# Reading a nanobody interface, edit by edit

The target is a translation initiation factor 3 C-terminal domain-containing protein from a marine metagenome: MEVGPGMKPPVCKIVDYGKLKYEEKKKQQQSKKKQHVVKLKEIRLRPRIDEHDLMTKLNRGRKFLEDGAKLKITLMFRGRELSRIDLGKLVMDRVLEELADVAEVEKDIPLEGRRMSIILNAK

The starting binder is a nanobody: QVQLVESGGGLVQAGGSLRLSCAASGNIYSIWWMGWYRQTPGSQRELVATIAGIDPDYAGNTNYVDSVKGRFTISGDNAKNTVYLQMSSLKPEDTAVYYCNLYGRTIGSSRLEDYWGQGTQVTVSS

Computed backbone of the complex, before any changes:
Amino acid sequence: MEVGPGMKPPVCKIVDYGKLKYEEKKKQQQSKKKQHVVKLKEIRLRPRIDEHDLMTKLNRGRKFLEDGAKLKITLMFRGRELSRIDLGKLVMDRVLEELADVAEVEKDIPLEGRRMSIILNAK
Amino acid sequence: QVQLVESGGGLVQAGGSLRLSCAASGNIYSIWWMGWYRQTPGSQRELVATIAGIDPDYAGNTNYVDSVKGRFTISGDNAKNTVYLQMSSLKPEDTAVYYCNLYGRTIGSSRLEDYWGQGTQVTVSS
């Protein structure tokens, strides 16, 4: 079934166009300021992540930080991994070491359920 | 600075019990783990037990070295930043300096770090 062109109805109104355009622009600028929230990007890791996968994710995280986003690193424990939270320490230490030149810690969320998280700001 | 103050060590006969305490204080922002390590002269410091998950809605996640399972119990008091190690059925091979450990972050720090107490001597005589 083919839809013909020109489906938009015309809009013709008697208004002060200059005032209306100014108010729309001002409203749009205010919305952008209110929406200028630093984006929060998340990278999720497992305690037993191998070196290649870890560096792939950290390189992506580095790019997020370089683009001005906040970076949330979440370490997820599944199943019996909770008995080995010491492995999670090693991963988190490595994350902080690898991103130290581009990031600083804003907040950390110690173990809640099966997750540990840290939020990083770009330097 | 983070201070870890251990107490409860001492001399006990084999088969006896001791309870170690470690209170953490200072400019602590977060605690990811607390735990106990032990060391004899000439040996590396050995993990004994750790506890995490200090949210009241979760049982603490504990981990023990095999040689103490069933004899030692780690517990915590989240409100006081304090951990305990209840040691039962003590053996001469449990003789060591026991160190409290905290893994976490201080206010203003950019790193998670280990903090250590000065240690408390536990001596188990036969």
């Amino acid at each position: 079934m083919e839809v013909g062109p020109g489906m938009k109805p015309p809009v013709c109104k008697i208004v002060d166009y200059g005032k209306l355009k100014y108010e729309e622009k001002k409203k749009q600028q205010q919305s952008k300021k209110k929406q200028h929230v630093v984006k929060l990007k998340e990278i999720r890791l497992r305690p037993r992540i191998d070196e290649h996968d870890l560096m792939t994710k950290l390189n992506r995280g580095r790019k997020f930080l370089e683009d001005g986003a906040k970076l949330k690193i979440t370490l997820m424990f599944r199943g019996r991994e909770l008995s080995r939270i010491d492995l999670g320490k090693l991963v988190m230490d490595r994350v902080l070491e690898e991103l130290a030149d581009v990031a600083e810690v804003e907040k950390d969320i110690p173990l809640e359920g099966r997750r540990m998280s840290i939020i990083l700001n770009a330097k | 600075q983070v201070q870890l103050v251990e107490s409860g060590g001492g001399l006990v006969q084999a088969g006896g019990s001791l309870r170690l305490s470690c209170a953490a204080s200072g400019n602590i922002y977060s605690i990811w783990w607390m735990g106990w390590y032990r060391q004899t002269p000439g040996s590396q410091r050995e993990l004994v037990a750790t506890i995490a998950g200090i949210d009241p809605d979760y049982a603490g996640n504990t981990n023990y070295v095999d040689s103490v399972k069933g004899r030692f119990t780690i517990s915590g008091d989240n409100a006081k930043n304090t951990v305990y190690l209840q040691m039962s059925s003590l053996k001469p091979e449990d003789t060591a300096v026991y160190y409290c450990n905290l893994y976490g972050r201080t206010i203003g720090s950019s790193r998670l770090e280990d903090y250590w107490g000065q240690g408390t001597q536990v001596t188990v005589s036969s």

Numbering runs sequentially along each chain, without an antibody scheme. The site spans a target helix carrying Ile85, Lys89, Met92, Asp93 and Leu96, and neighbouring strands and loop carrying Asp108, Leu111 and Met116. All structures and binding outcomes here are computed, and none has been measured.

## Round 1: Positions 29, 58 and 112

We begin with p.Tyr29Phe, p.Tyr58Arg and p.Leu112Arg. Tyr29 rests on the target's Asp108, Tyr58 grazes its Glu112 and Gly113, and Leu112 meets its Met92 and Leu96. Is predicted binding stronger or weaker?

Weaker, and no reliable pose emerges. Placing charged Arg112 against a greasy patch may be costly, but three simultaneous edits obscure the cause.

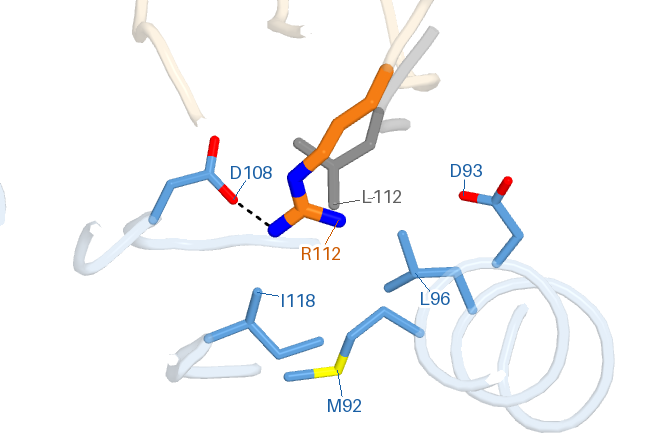
The p.Leu112Arg edit near target Met92, Asp93 and Leu96, with the old side chain gray, the new one orange and target residues blue. These views use one predicted model apiece and draw its polar contacts as dashes; some don't hold up in repeat predictions, and the text doesn't count them.

## Round 2: Position 29

Now p.Tyr29Phe comes alone, removing the hydroxyl from the CDR1 ring that rests on target Asp108. What's the verdict?

Neutral: predicted binding is about unchanged, though the pose is uncertain. The hydroxyl seems to matter little here, and the starting sequence remains the working design.

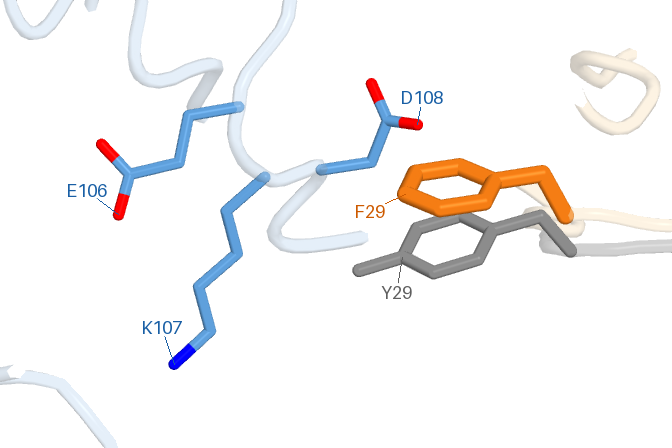
The p.Tyr29Phe edit beside target Glu106, Lys107 and Asp108.

## Round 3: Position 29

With p.Tyr29Ser, the whole ring leaves target Asp108. Does this variant outperform the working design?

No, they are predicted to perform alike, so Tyr29 stays. Ser29 finds no lasting partner, while a shifted pose adds packing between binder Asn63 and target Ser83. The ring appears dispensable in this arrangement.

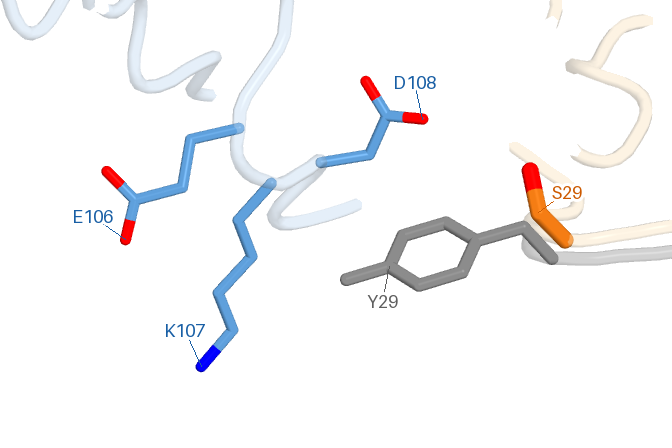
The p.Tyr29Ser edit beside target Glu106, Lys107 and Asp108.

## Round 4: Position 33

Next is p.Trp33Phe in CDR1, where tryptophan lies against the target's Ile85, Lys89 and Met116. Is this a stronger or a weaker candidate?

Stronger, the prediction suggests, and it becomes the working design. Phe33 keeps all three partners, and the pose adjusts so that binder Asn63 hydrogen-bonds to target Asp86. The smaller ring probably fits more comfortably among these hydrophobic side chains and the lysine's carbon stem.

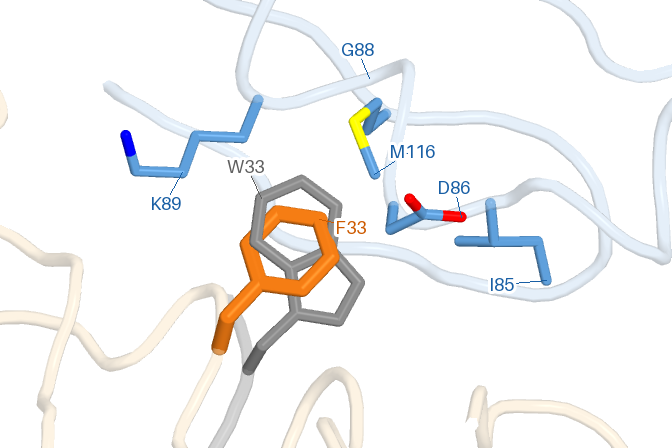
The p.Trp33Phe edit among target Ile85, Lys89 and Met116.

## Round 5: Positions 32, 54 and 112

Consider p.Trp32Leu, p.Ile54Leu and p.Leu112Phe. Trp32 spreads across target residues including Met92, Pro110, Met116 and Ile118, and hydrogen-bonds to Asp108. Ile54 has no consistent partner, and Leu112 now touches only target Leu96. How would binding shift?

It is predicted to strengthen greatly, and all three edits enter the working design. In a new pose, Leu32 packs against target Met116 and makes a backbone-to-backbone hydrogen bond with target Leu111. Phe112 covers the target's Met92, Leu96 and Ile118, while Leu54 stays out of contact. Shrinking one side chain may make room for the other's ring, but no edit can be credited alone.

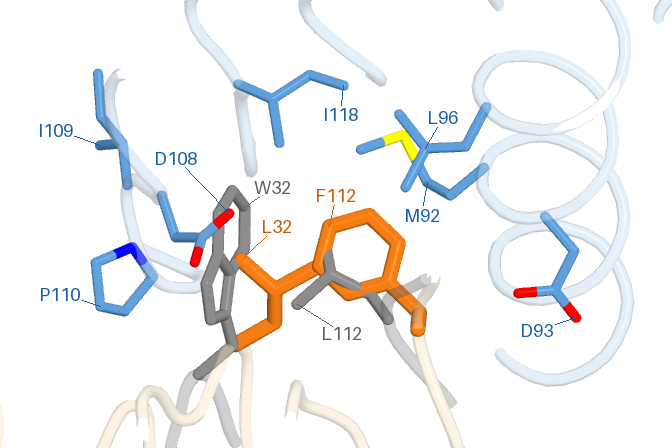
The p.Trp32Leu and p.Leu112Phe edits near target Met92, Leu96, Asp108 and Ile118, with the old binder laid onto the new pose.

## Round 6: Position 103

In CDR3, p.Tyr103Ala trims a side chain that lies along the target's Lys89, Met92 and Asp93. That tyrosine also hydrogen-bonds to Asp93 and the Lys89 backbone. Is the right word stronger or weaker?

Far weaker by prediction, with no trustworthy pose, so Tyr103 stays. A methyl group presumably cannot replace the ring's coverage of the helix.

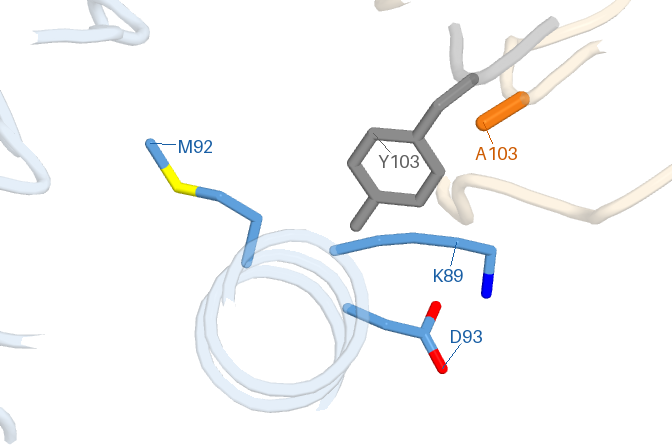
The p.Tyr103Ala edit facing target Lys89, Met92 and Asp93.

## Round 7: Position 29

We return to p.Tyr29Phe. In the working design, Tyr29 now nestles against the target's Lys19, Tyr22 and Glu23, with a hydrogen bond to Glu23 and a backbone one involving Lys19. What's the verdict this time?

Unfavourable, with weaker predicted binding. Phe29 only brushes the target's Glu2, Gly4 and Asp108, and binder Ile107 loses target Gly18 and Lys19. The hydroxyl probably helps hold this pose, so a once-neutral edit now carries a cost.

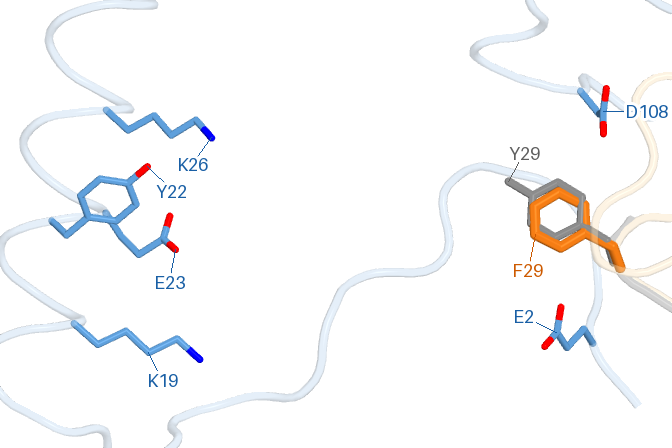
The p.Tyr29Phe edit with target Lys19, Tyr22, Glu23 and Asp108.

## Round 8: Position 33

The edit p.Phe33Tyr adds a hydroxyl to a ring surrounded by target Ile85, Lys89, Leu111 and Met116. Does it outperform the working design?

No, it is predicted to underperform badly. Tyr33 loses Lys89, and the shifted pose separates binder Tyr29 from target Lys19 and Tyr22. As with tryptophan, extra bulk and a polar group seem unwelcome here.

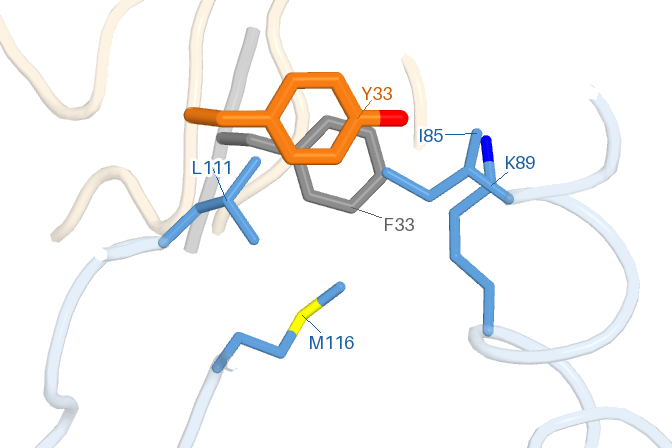
The p.Phe33Tyr edit among target Ile85, Lys89, Leu111 and Met116.

## Round 9: Positions 29, 32 and 113

Take p.Tyr29Pro, p.Leu32Lys and p.Glu113Tyr together. Tyr29 holds the target's Lys19, Tyr22 and Glu23, Leu32 engages its Leu111 and Met116, and Glu113 has no regular contact. Would this be a stronger or a weaker candidate?

Much weaker, the modelling suggests. Neither Pro29 nor Tyr113 engages the target steadily. Lys32 keeps target Met116 but trades the Leu111 bond for one to the Ile109 backbone. The disrupted CDR1 contacts are a plausible cause, though the edits cannot be separated.

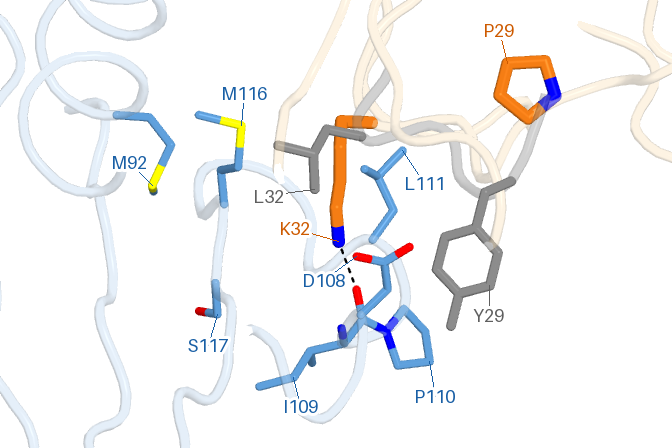
The p.Leu32Lys and p.Tyr29Pro edits, with target Ile109, Leu111 and Met116.

## Round 10: Position 103

With p.Tyr103Asp, a short acid replaces the ring lying on target Lys89, Met92 and Asp93. How would binding shift?

It is expected to weaken sharply, and no dependable pose appears. Although Lys89 offers a positive charge, aspartate likely sacrifices the packing and may repel Asp93.

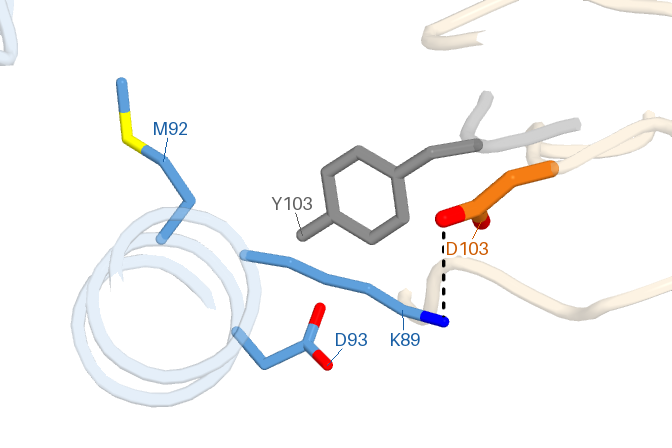
The p.Tyr103Asp edit facing target Lys89, Met92 and Asp93.

## Round 11: Position 103

Now p.Tyr103Val offers a branched hydrophobic group to the same three target residues. Does predicted binding come out stronger or weaker?

Far weaker, again without a settled pose. Hydrophobicity alone seems insufficient: like alanine and aspartate, valine lacks the ring's reach and flat face.

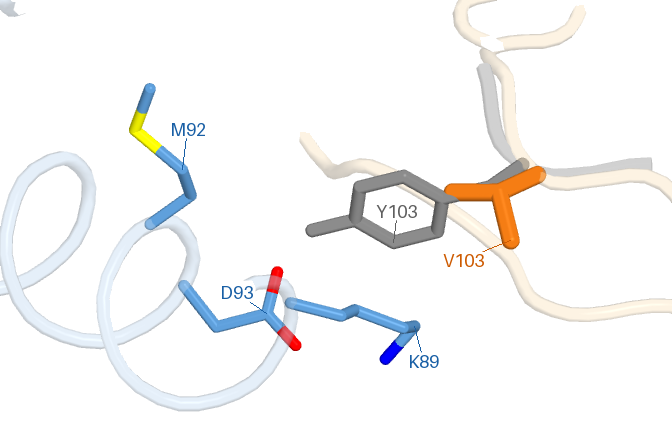
The p.Tyr103Val edit facing target Lys89, Met92 and Asp93.

## Round 12: Positions 29, 33 and 112

Here p.Tyr29Arg accompanies two reversions, p.Phe33Trp and p.Phe112Leu. Tyr29 contacts the target helix around Glu23, Phe33 sits between target Ile85 and Leu111, and Phe112 covers target Met92, Leu96 and Ile118. What's the verdict?

Very unfavourable, with much weaker predicted binding. Arg29 instead bonds to the backbone of target Glu106, Trp33 loses Leu111, and Leu112 retains only Leu96. Thinner hydrophobic packing probably contributes, but the blame cannot be divided.

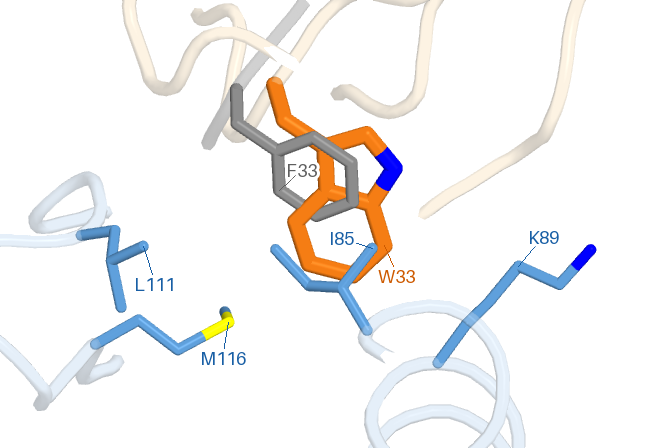
The p.Phe33Trp edit among target Ile85, Lys89, Leu111 and Met116.

## Round 13: Position 52

In CDR2, p.Ala52Trp enlarges a residue that only skims target Pro110 and Leu111. Does it outperform the working design?

No, it falls far short in prediction and yields no credible pose. Light contact need not mean spare room, and tryptophan may crowd the target's loop or the binder's own residues.

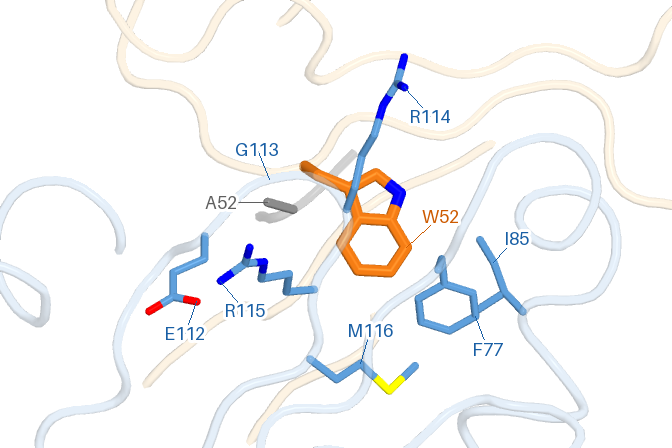
The p.Ala52Trp edit near target Ile85, Glu112, Gly113 and Met116.

## Round 14: Positions 33, 112 and 114

Consider p.Phe33Trp, p.Phe112Val and p.Asp114Gln. The phenylalanines occupy the target's hydrophobic patches around Ile85 and Leu96, while Asp114 forms a salt bridge with its Lys89. Is this a stronger or a weaker candidate?

Far weaker, it appears from the calculation, and the pose is unresolved, so the working design stands. Crowding at 33, underfilling at 112 and the missing charge could each contribute.

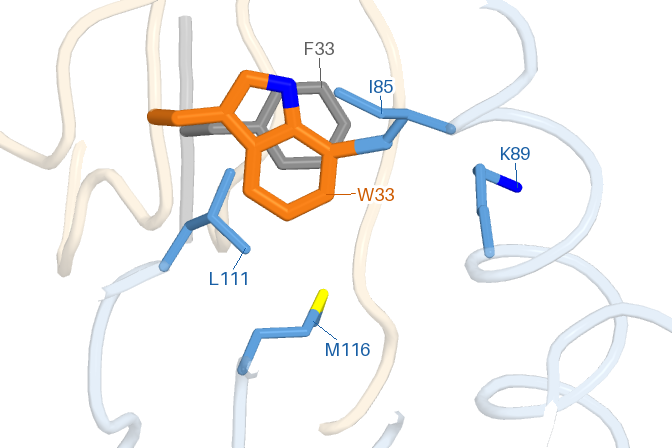
The p.Phe33Trp edit beside target Ile85, Lys89, Leu111 and Met116.

## Round 15: Positions 30, 103 and 108

Take p.Ser30Gly, p.Tyr103Phe and p.Gly108Tyr. Ser30 hydrogen-bonds to target Asp108, Tyr103 bonds to target Asp93 and the Lys89 backbone, and binder Gly108 grazes target Tyr22. How would binding shift?

It is predicted to stay about level, so these edits are not kept. Gly30 scarcely reaches Asp108, Tyr108 finds no stable partner, and binder Tyr29 loses target Lys19 and Tyr22. Phe103 gives up the hydrogen bonds but still packs against target Lys89 and Met92, suggesting that the ring matters most. However, a new salt bridge from binder Arg111 to target Asp93 may mask a cost.

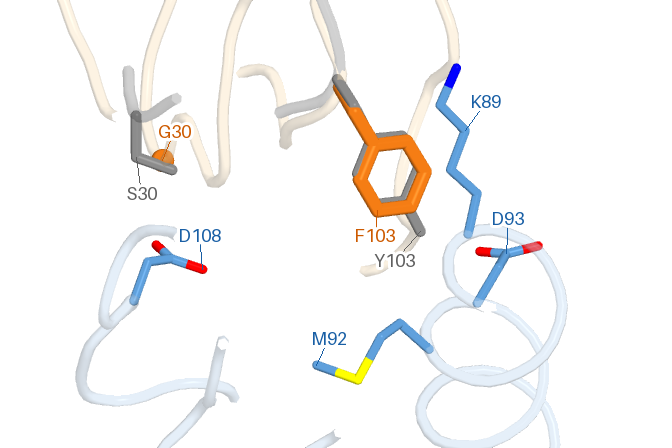
The p.Tyr103Phe and p.Ser30Gly edits with target Lys89, Met92, Asp93 and Asp108.

## What the target asks of a binder

The best design overall comes from round 5 and carries p.Trp32Leu, p.Trp33Phe, p.Ile54Leu and p.Leu112Phe. Its modelled interface is confident, and its predicted binding far exceeds the start's.

Its sequence is: QVQLVESGGGLVQAGGSLRLSCAASGNIYSILFMGWYRQTPGSQRELVATIAGLDPDYAGNTNYVDSVKGRFTISGDNAKNTVYLQMSSLKPEDTAVYYCNLYGRTIGSSRFEDYWGQGTQVTVSS

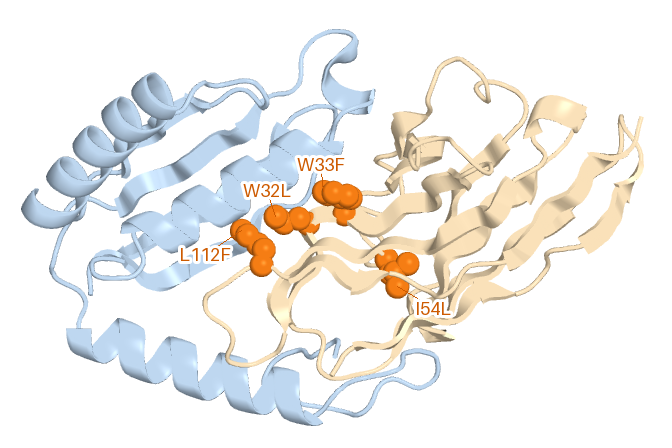
The final complex, with the target pale blue, the binder pale orange and side chains differing from the start shown as orange spheres.

The predictions favour well-fitted aromatic rings: binder Phe33 among target Ile85, Lys89, Leu111 and Met116, and tyrosine, or possibly phenylalanine, at 103 along target Lys89 and Met92. Binder Phe112 on target Met92, Leu96 and Ile118 is favoured in combination with the compact Leu32. In this pose, Tyr29 is preferred for its hydrogen bond to target Glu23.

Around that core, the model pairs binder Asp114 with target Lys89 and binder Arg105 with target Asp108, though neither pair is tested alone. The predictions disfavour short side chains at 103, rings larger or more polar than phenylalanine at 33, and tryptophan's bulk at 52.